A helical minibinder against asymmetrical bis(5'-nucleosyl)-tetraphosphatase

The target is asymmetrical bis(5'-nucleosyl)-tetraphosphatase, an enzyme that cleaves dinucleoside tetraphosphates. The binder is a helical protein of 63 residues.

Target sequence: MRSEKCCGGVIFIKEGNQIKYLIIKNKIGGHWDFPKGHVEKGETEEKTAQREIREEVGLKVHFISGFKESISYIDHINKVQKTVVFFVGEAVSSKVEYIFDEVEDHLWLDYDNAVKKLTYENARAVLKKASIFLSNPT

Starting binder: SILYELLEKLEKYATESEEKFEETLKEFVKEYKAEKPTMSEEEKREVRRMLKQALQKAIDNFY

Predicted complex (target, then binder):
């Protein structure tokens, strides 16, 4: 079975005392998730995440050092084991712009609503870890 | 074409000016969306590949 590595980010903005997280709806499959995409030859994990975020949602993000979480699962449709590495970062602007036809929609949600909106339990677990991390910065 | 001219500018500005890179990127996105319906799949793949290279360079230099 083939293995693939993707990198992405839990992206947030600060609105007053509240943190809002970016959740995107994938055009294929219609699931709600974080922005992410495949590592290209010669790319580090963090640079992959930066590039994919720019490509999918048009955002410049400042990643916060000390957060790196990964999930692994089997994509049964394509017969591939996927590993996804997530960073956490603050967006410079909340203005989303889709360059390519990969993202159908997006929402900026507080933690509780983002947890409810995310399609997959492993993504919800990553969000929880990111939320805890942002509450206890080092 | 205009897309290839913009991609060349992106490559250049990726090591010169973040401001000009960002301005050019906005123009690229506008033109790409306008031209996409008439582009072949091969053309779309090549343009995406070139944008990836420009973004990688800008991230290496400005981020």
């Amino acid at each position: 079975m083939r293995s693939e590595k993707c990198c992405g980010g839990v992206i947030f903005i600060k609105e007053g005392n509240q943190i809002k997280y970016l959740i995107i709806k994938n055009k294929i499959g219609g699931h709600w998730d974080f922005p992410k995409g495949h590592v290209e030859k010669g790319e580090t994990e963090e640079k992959t995440a930066q590039r994919e975020i720019r490509e999918e949602v048009g955002l410049k993000v400042h990643f916060i050092s000390g957060f790196k979480e990964s999930i692994s699962y089997i994509d049964h449709i394509n017969k591939v084991q996927k590993t996804v590495v997530f960073f956490v970062g603050e967006a410079v602007s909340s203005k989303v712009e889709y360059i390519f036809d990969e993202v159908e929609d997006h929402l900026w949600l507080d933690y509780d609503n983002a947890v409810k909106k995310l399609t997959y339990e492993n993504a919800r677990a990553v969000l929880k870890k990111a939320s805890i991390f942002l509450s206890n910065p080092t | 074409s205009i897309l290839y001219e913009l991609l060349e500018k992106l490559e250049k500005y990726a090591t010169e000016s973040e401001e000009k890179f960002e301005e050019t990127l906005k123009e690229f996105v506008k033109e790409y969306k306008a031209e996409k319906p008439t582009m072949s799949e091969e053309e779309k793949r090549e343009v995406r590949r070139m944008l990836k290279q420009a973004l990688q360079k800008a991230i290496d230099n400005f981020y």

The site on the target comprises a helix bearing Lys47, Gln50, Arg51, Arg54 and Glu55, together with neighboring loops. These supply Glu40, Lys41, Glu43, Lys60 and the stretch from Glu97 to Glu102, where hydrophobic Ile99 and Phe100 sit among acidic residues. The binder meets this surface mainly with its second and third helices.

All structures and binding effects here are computed, not measured, and may be mistaken. Each variant is made from the best design so far and compared with it.

Variant 1. Y32R/D60G/Y63W alters helix 2, helix 3 and the binder's tail. Beforehand, Tyr32 rests on target Phe100, Asp60 forms a salt bridge with target Lys47, and Tyr63 lies against target Gln50 and Lys60 while hydrogen bonding to Arg54. The combination is predicted to impair binding and is dropped. Arg32 trades the Phe100 contact for a hydrogen bond to the backbone of target Ile99, Gly60 hardly reaches Lys47, and Trp63 keeps the packing without the hydrogen bond. Any of these lost interactions could contribute.

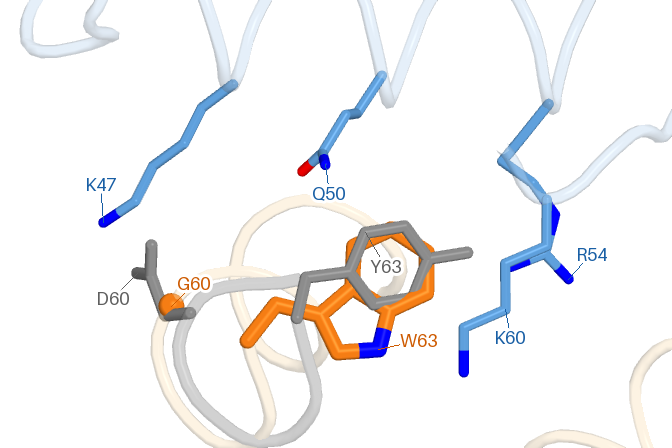
Y63W and D60G near target Lys47, Gln50, Arg54 and Lys60, with old side chains in gray, new ones in orange and target residues in blue. Throughout, dashed lines are the polar contacts of just the one model drawn; the discussion ignores those that don't recur across predictions.

Variant 2. I59K replaces a helix 3 isoleucine that nestles against Lys47, Gln50 and Arg51 of the target helix. The result is a large predicted loss, and Ile59 stays. The variant cannot be placed reliably on the target. Isoleucine probably uses the hydrocarbon stems of those long side chains, whereas lysine would bring a positive charge into an already positive patch.

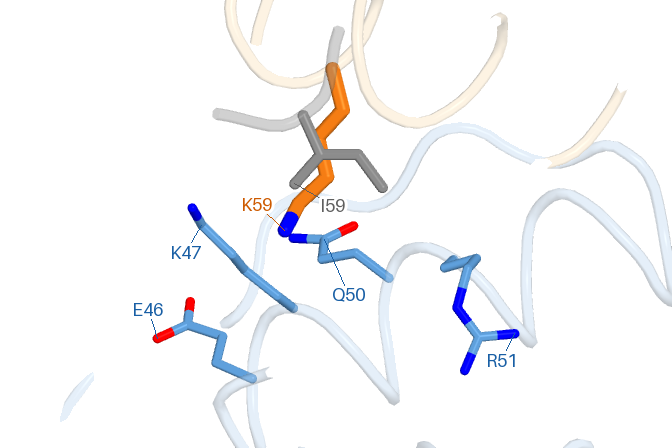
I59K with target Glu46, Lys47, Gln50 and Arg51.

Variant 3. R48W puts tryptophan in helix 3, where arginine leans on target Phe100 and pairs with target Glu102. It is predicted to impair binding severely and is not kept. No dependable bound arrangement emerges. An aromatic ring might seem a natural partner for Phe100, but it cannot replace the salt bridge and may be too broad for the space.

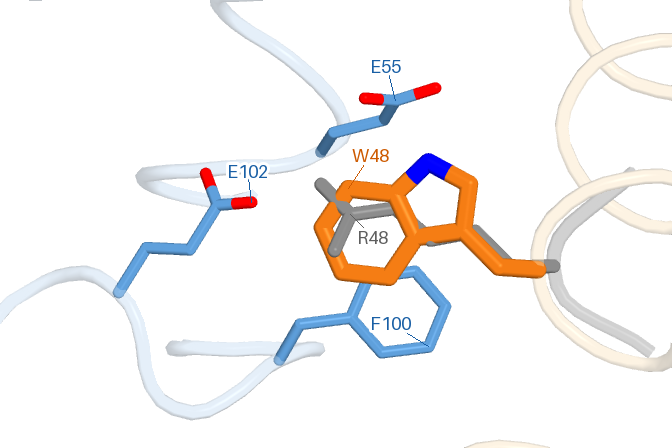
R48W beside target Glu55, Phe100 and Glu102.

Variant 4. K36E reverses the charge of a helix 2 lysine that forms a salt bridge with target Asp101. Predicted binding is about the same, and Lys36 remains. The glutamate makes no lasting contact with the target. The original bridge thus seems to be worth little, as is common for ion pairs that compete with water.

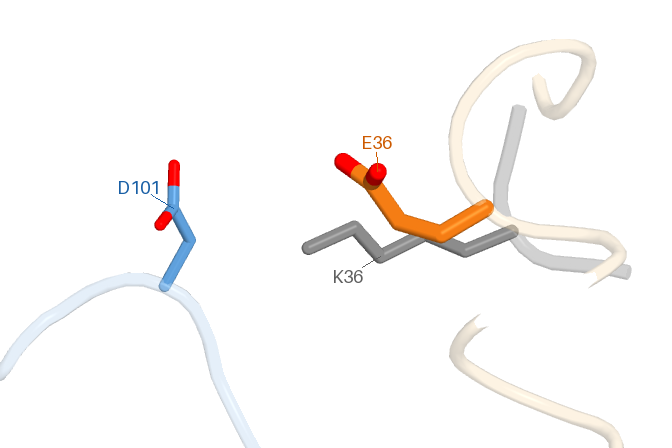
K36E and target Asp101.

Variant 5. L55D exchanges the helix 3 leucine lying against target Arg51 and Glu55 for aspartate. A large predicted loss follows, so the leucine is retained. The modelled complex is too uncertain to show contacts. Although aspartate could in principle pair with Arg51, it offers less nonpolar surface, is costly to strip of water and may repel the target's Glu55.

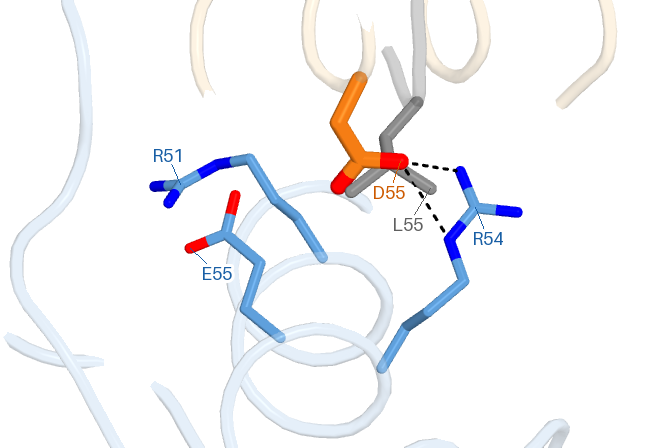
L55D facing target Arg51, Arg54 and Glu55.

Variant 6. E18D/K33E/D60T changes Glu18, which pairs with target Lys60; Lys33, which hydrogen bonds to the backbone of target Tyr98; and Asp60, which pairs with target Lys47. Together the changes are predicted to impair binding, and none is adopted. Asp18 preserves its salt bridge, and binder Glu22 also reaches Lys60. Glu33, however, only grazes target Tyr98 and Ile99, and Thr60 scarcely meets Lys47. The weakened contacts at 33 and 60 are plausible causes, though their effects cannot be separated.

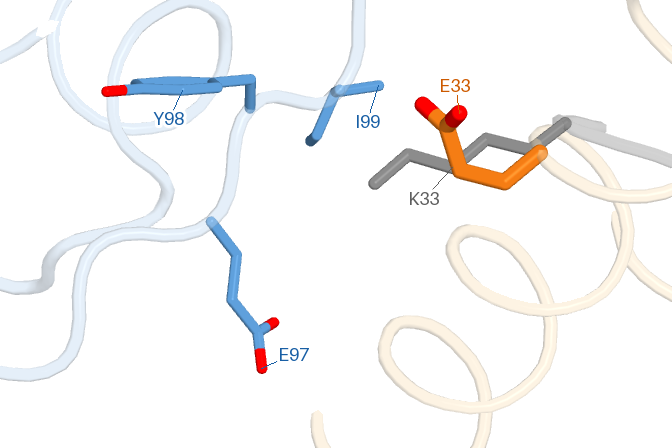
K33E alongside target Glu97, Tyr98 and Ile99.

Variant 7. E18H substitutes histidine for the helix 2 glutamate paired with target Lys60. This gives a predicted loss, leaving Glu18 in place. His18 still reaches the lysine, now through a hydrogen bond. Since histidine is mostly neutral, the result suggests that negative charge matters here beyond simply having a polar partner.

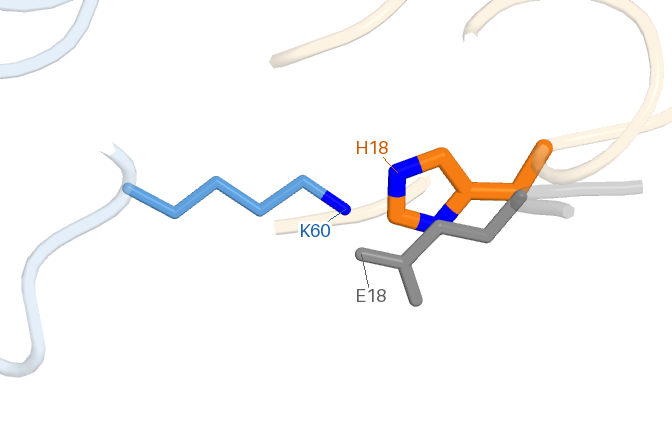
E18H and target Lys60.

Variant 8. L55V puts a smaller hydrophobic residue in place of the leucine that contacts target Arg51 and Glu55. It is predicted to impair binding greatly and is set aside. No trustworthy placement of the binder is found. Valine and aspartate both fare badly here, so being nonpolar is apparently not enough. Leucine's reach and shape probably count, and it also favors a helix more than either replacement.

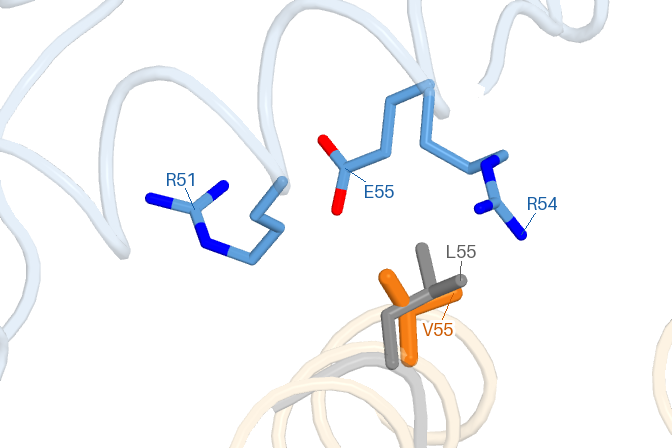
L55V facing target Arg51, Arg54 and Glu55.

Variant 9. Q56M replaces a helix 3 glutamine that touches and hydrogen bonds to target Glu43. The change is predicted to improve binding, making this the best design so far. Met56 gives up the hydrogen bond but extends across target Glu40, Glu43 and Arg51. Broader packing on the stems of these charged residues likely outweighs a polar bond that water can replace.

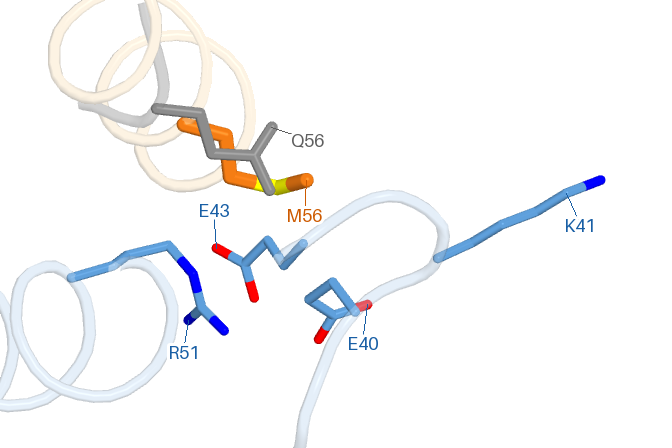
Q56M among target Glu40, Lys41, Glu43 and Arg51.

Variant 10. K52Y alters a helix 3 lysine that lies against target Glu40 and Arg51, forming a salt bridge with the former while close to the like charge of the latter. The predicted loss is large, and Lys52 stays. The variant has no well-defined position on the target. Any relief from repulsion is presumably outweighed by losing the Glu40 pairing or by having to fit a rigid ring.

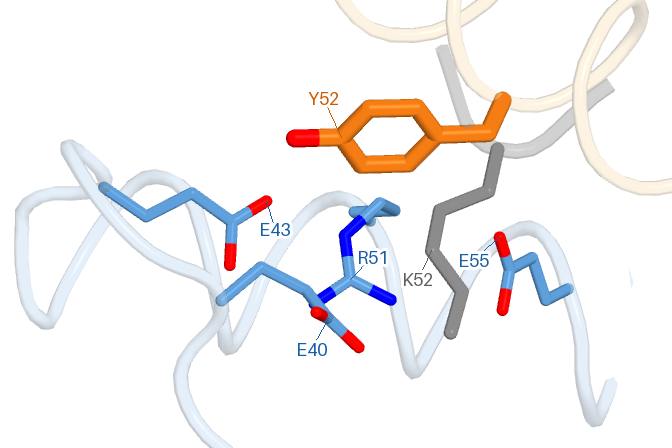
K52Y with target Glu40, Glu43, Arg51 and Glu55.

Variant 11. L51F enlarges the helix 3 leucine that sits on target Ile99 and Phe100. It brings a predicted gain and is carried forward with Met56. Phe51 keeps the same partners, while binder Leu55 shifts its contact from target Glu55 to Arg54. The ring may cover the hydrophobic patch more fully, although the contacts alone do not establish the reason.

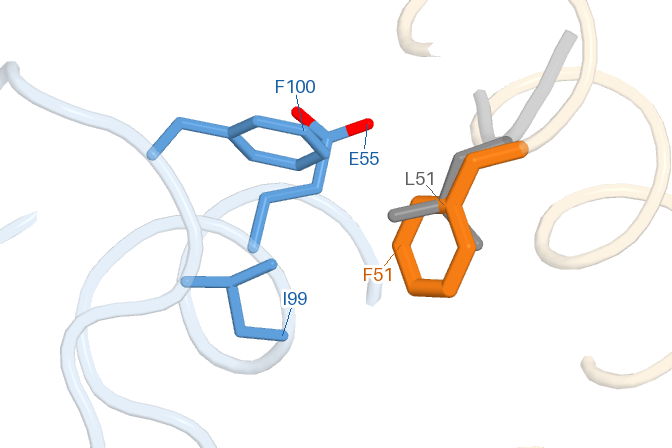
L51F beside target Glu55, Ile99 and Phe100.

Variant 12. Y63Q replaces the terminal tyrosine, which at this stage hydrogen bonds to target Arg54 and rests on target Lys60. Predicted binding is essentially unchanged, and the tyrosine is kept. Gln63 merely brushes target Gln50. The tyrosine's contacts appear dispensable, perhaps because a chain end is mobile.

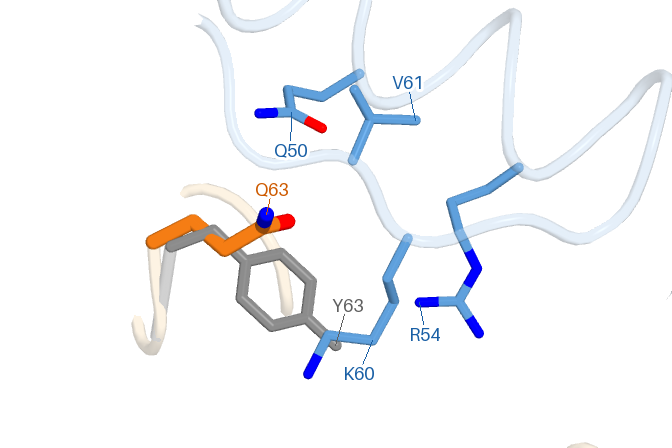
Y63Q near target Gln50, Arg54, Lys60 and Val61.

Variant 13. F28M/P37D/R48K changes Phe28 and Pro37 in helix 2, neither in steady contact with the target, and Arg48, which lies on target Phe100 and Glu102 and forms a salt bridge with the latter. The set is predicted to improve binding, and all three changes enter the best design so far. Lys48 retains the Phe100 contact and the bridge, while Met28 and Asp37 make no persistent target contact. Binder Phe51 now also touches target Glu55, and Tyr63 loses its hydrogen bond to target Arg54. The gain could reflect a better fit at 48 or adjustments within the binder, and no single change can be credited.

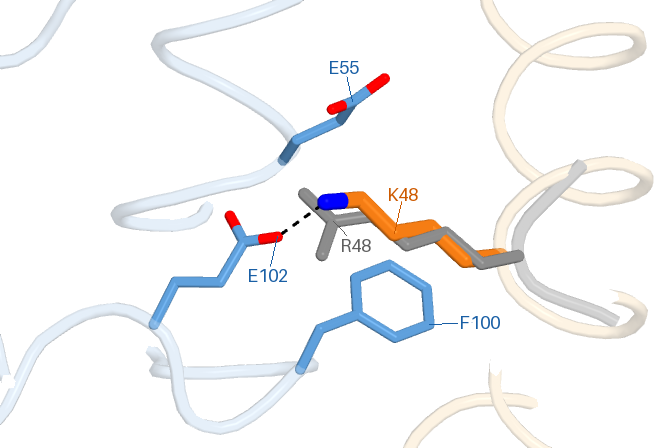
R48K beside target Glu55, Phe100 and Glu102.

Variant 14. F51A removes the ring that spans target Glu55, Ile99 and Phe100. This is predicted to impair binding sharply, so Phe51 remains. Ala51 reaches only Phe100. Binder Glu22 loses a salt bridge to target Lys60 and Leu55 leaves target Arg54, although Tyr63 picks up target Gln50. The order of phenylalanine over leucine, with alanine far behind phenylalanine, suggests that hydrophobic bulk here helps seat the wider interface.

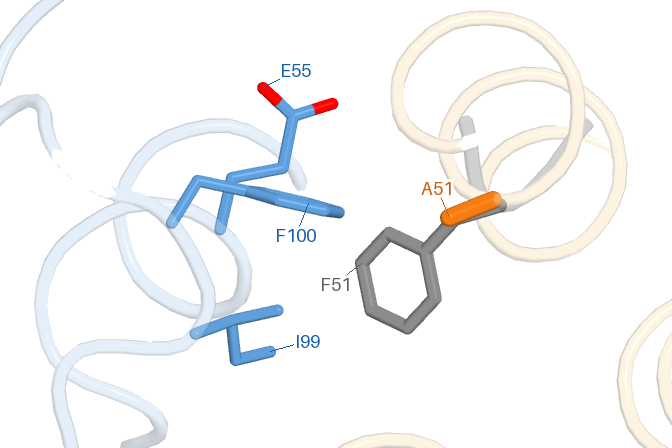
F51A beside target Glu55, Ile99 and Phe100.

Variant 15. M56L swaps the methionine stretched over target Glu40, Glu43 and Arg51 for leucine. The outcome is a large predicted loss, and methionine is retained. Leu56 contacts only Glu43. Like the original glutamine it misses Glu40 and Arg51, and it also lacks glutamine's hydrogen bond. Methionine's advantage therefore seems to lie in its long, unbranched shape more than in hydrophobicity alone.

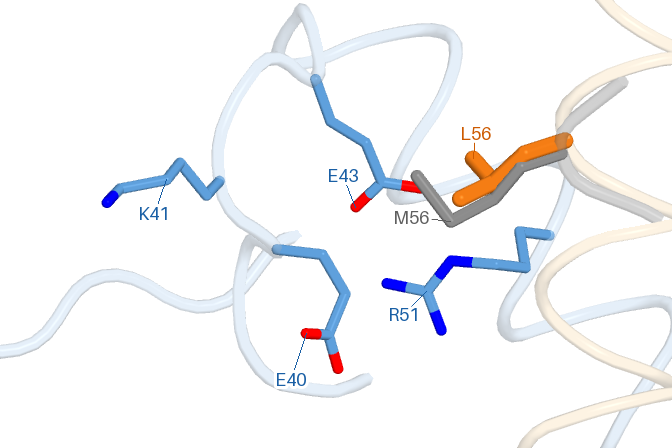
M56L among target Glu40, Lys41, Glu43 and Arg51.

Variant 16. E22D/L25Y/K52N changes both contacting helices. In helix 2, Glu22 bridges to target Arg54 and Lys60, and Leu25 only skims Arg54. In helix 3, Lys52 pairs with target Glu40 and lies against Arg51. The combination is predicted to impair binding strongly and is discarded. Asp22 keeps its bridges, Tyr25 settles on target Arg54 and Ile99, and Asn52 leaves the lysine's partners to hydrogen bond with target Glu55. Binder Tyr32, Lys48 and Tyr63 gain contacts with target Ile99, Glu55 and Gln50, respectively, so added contacts do not assure a predicted gain. Losing Lys52 is a plausible cause, given K52Y, but the other changes may share in it.

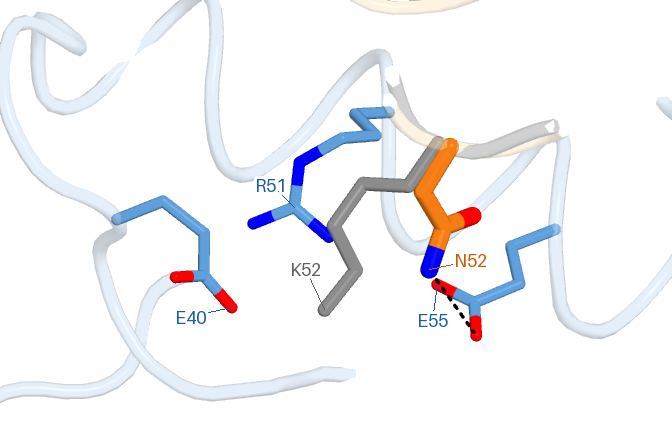
K52N with target Glu40, Arg51 and Glu55.

Variant 17. Y63Q recurs in a background where the tyrosine only rests against target Lys60. There is no appreciable predicted gain or loss, and Tyr63 stays. Gln63 again makes glancing contact with target Gln50, supporting the inference that the terminal ring adds little.

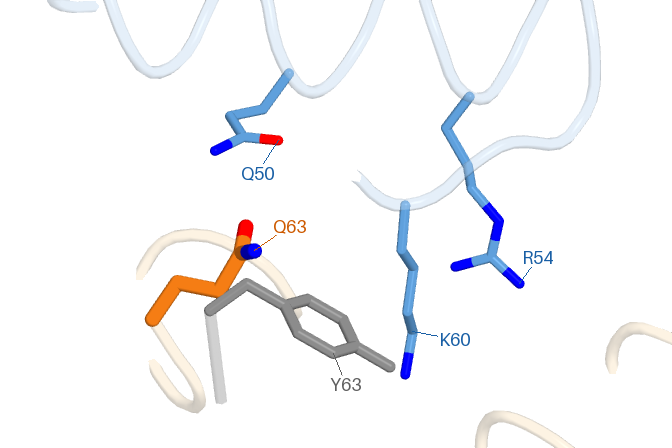
Y63Q near target Gln50, Arg54 and Lys60.

The best design overall carries F28M/P37D/R48K/L51F/Q56M. It shows a large predicted gain over the starting binder, and its interface is modelled with confidence.

Final binder: SILYELLEKLEKYATESEEKFEETLKEMVKEYKAEKDTMSEEEKREVKRMFKQALMKAIDNFY

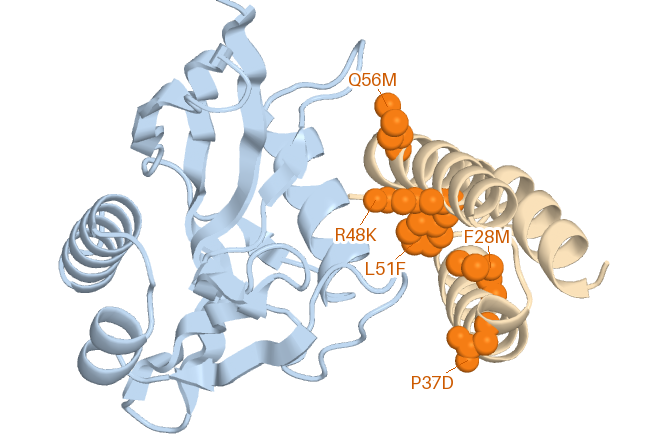
The whole final complex, with the target in pale blue, the binder in pale orange and side chains that differ from the start as orange spheres.

The predictions favor a binder whose third helix carries the interface with closely fitted nonpolar side chains. Binder position 51 does best with an aromatic ring over target Ile99 and Phe100. Leucine at 55 and isoleucine at 59 lie on the long side chains of the target helix, and flexible methionine at 56 reaches across target Glu40, Glu43 and Arg51.

Around this core, the predictions favor complementary charges: slender positive side chains at binder 48 and 52 for target Glu102 and Glu40, and an acid at 18 for target Lys60. The best design also keeps Glu22 against target Arg54 and Lys60, Val29, Tyr32 and Lys33 along the target's Glu97 to Phe100 stretch, and Asp60 against target Lys47, though none of these is tested alone. Binder positions 36 and 63 appear tolerant. The changes to avoid are alanine at 51, shorter or branched substitutes for Met56, smaller residues at 55, positive charge at 59, and aromatic rings in place of the charged side chains at 48 and 52.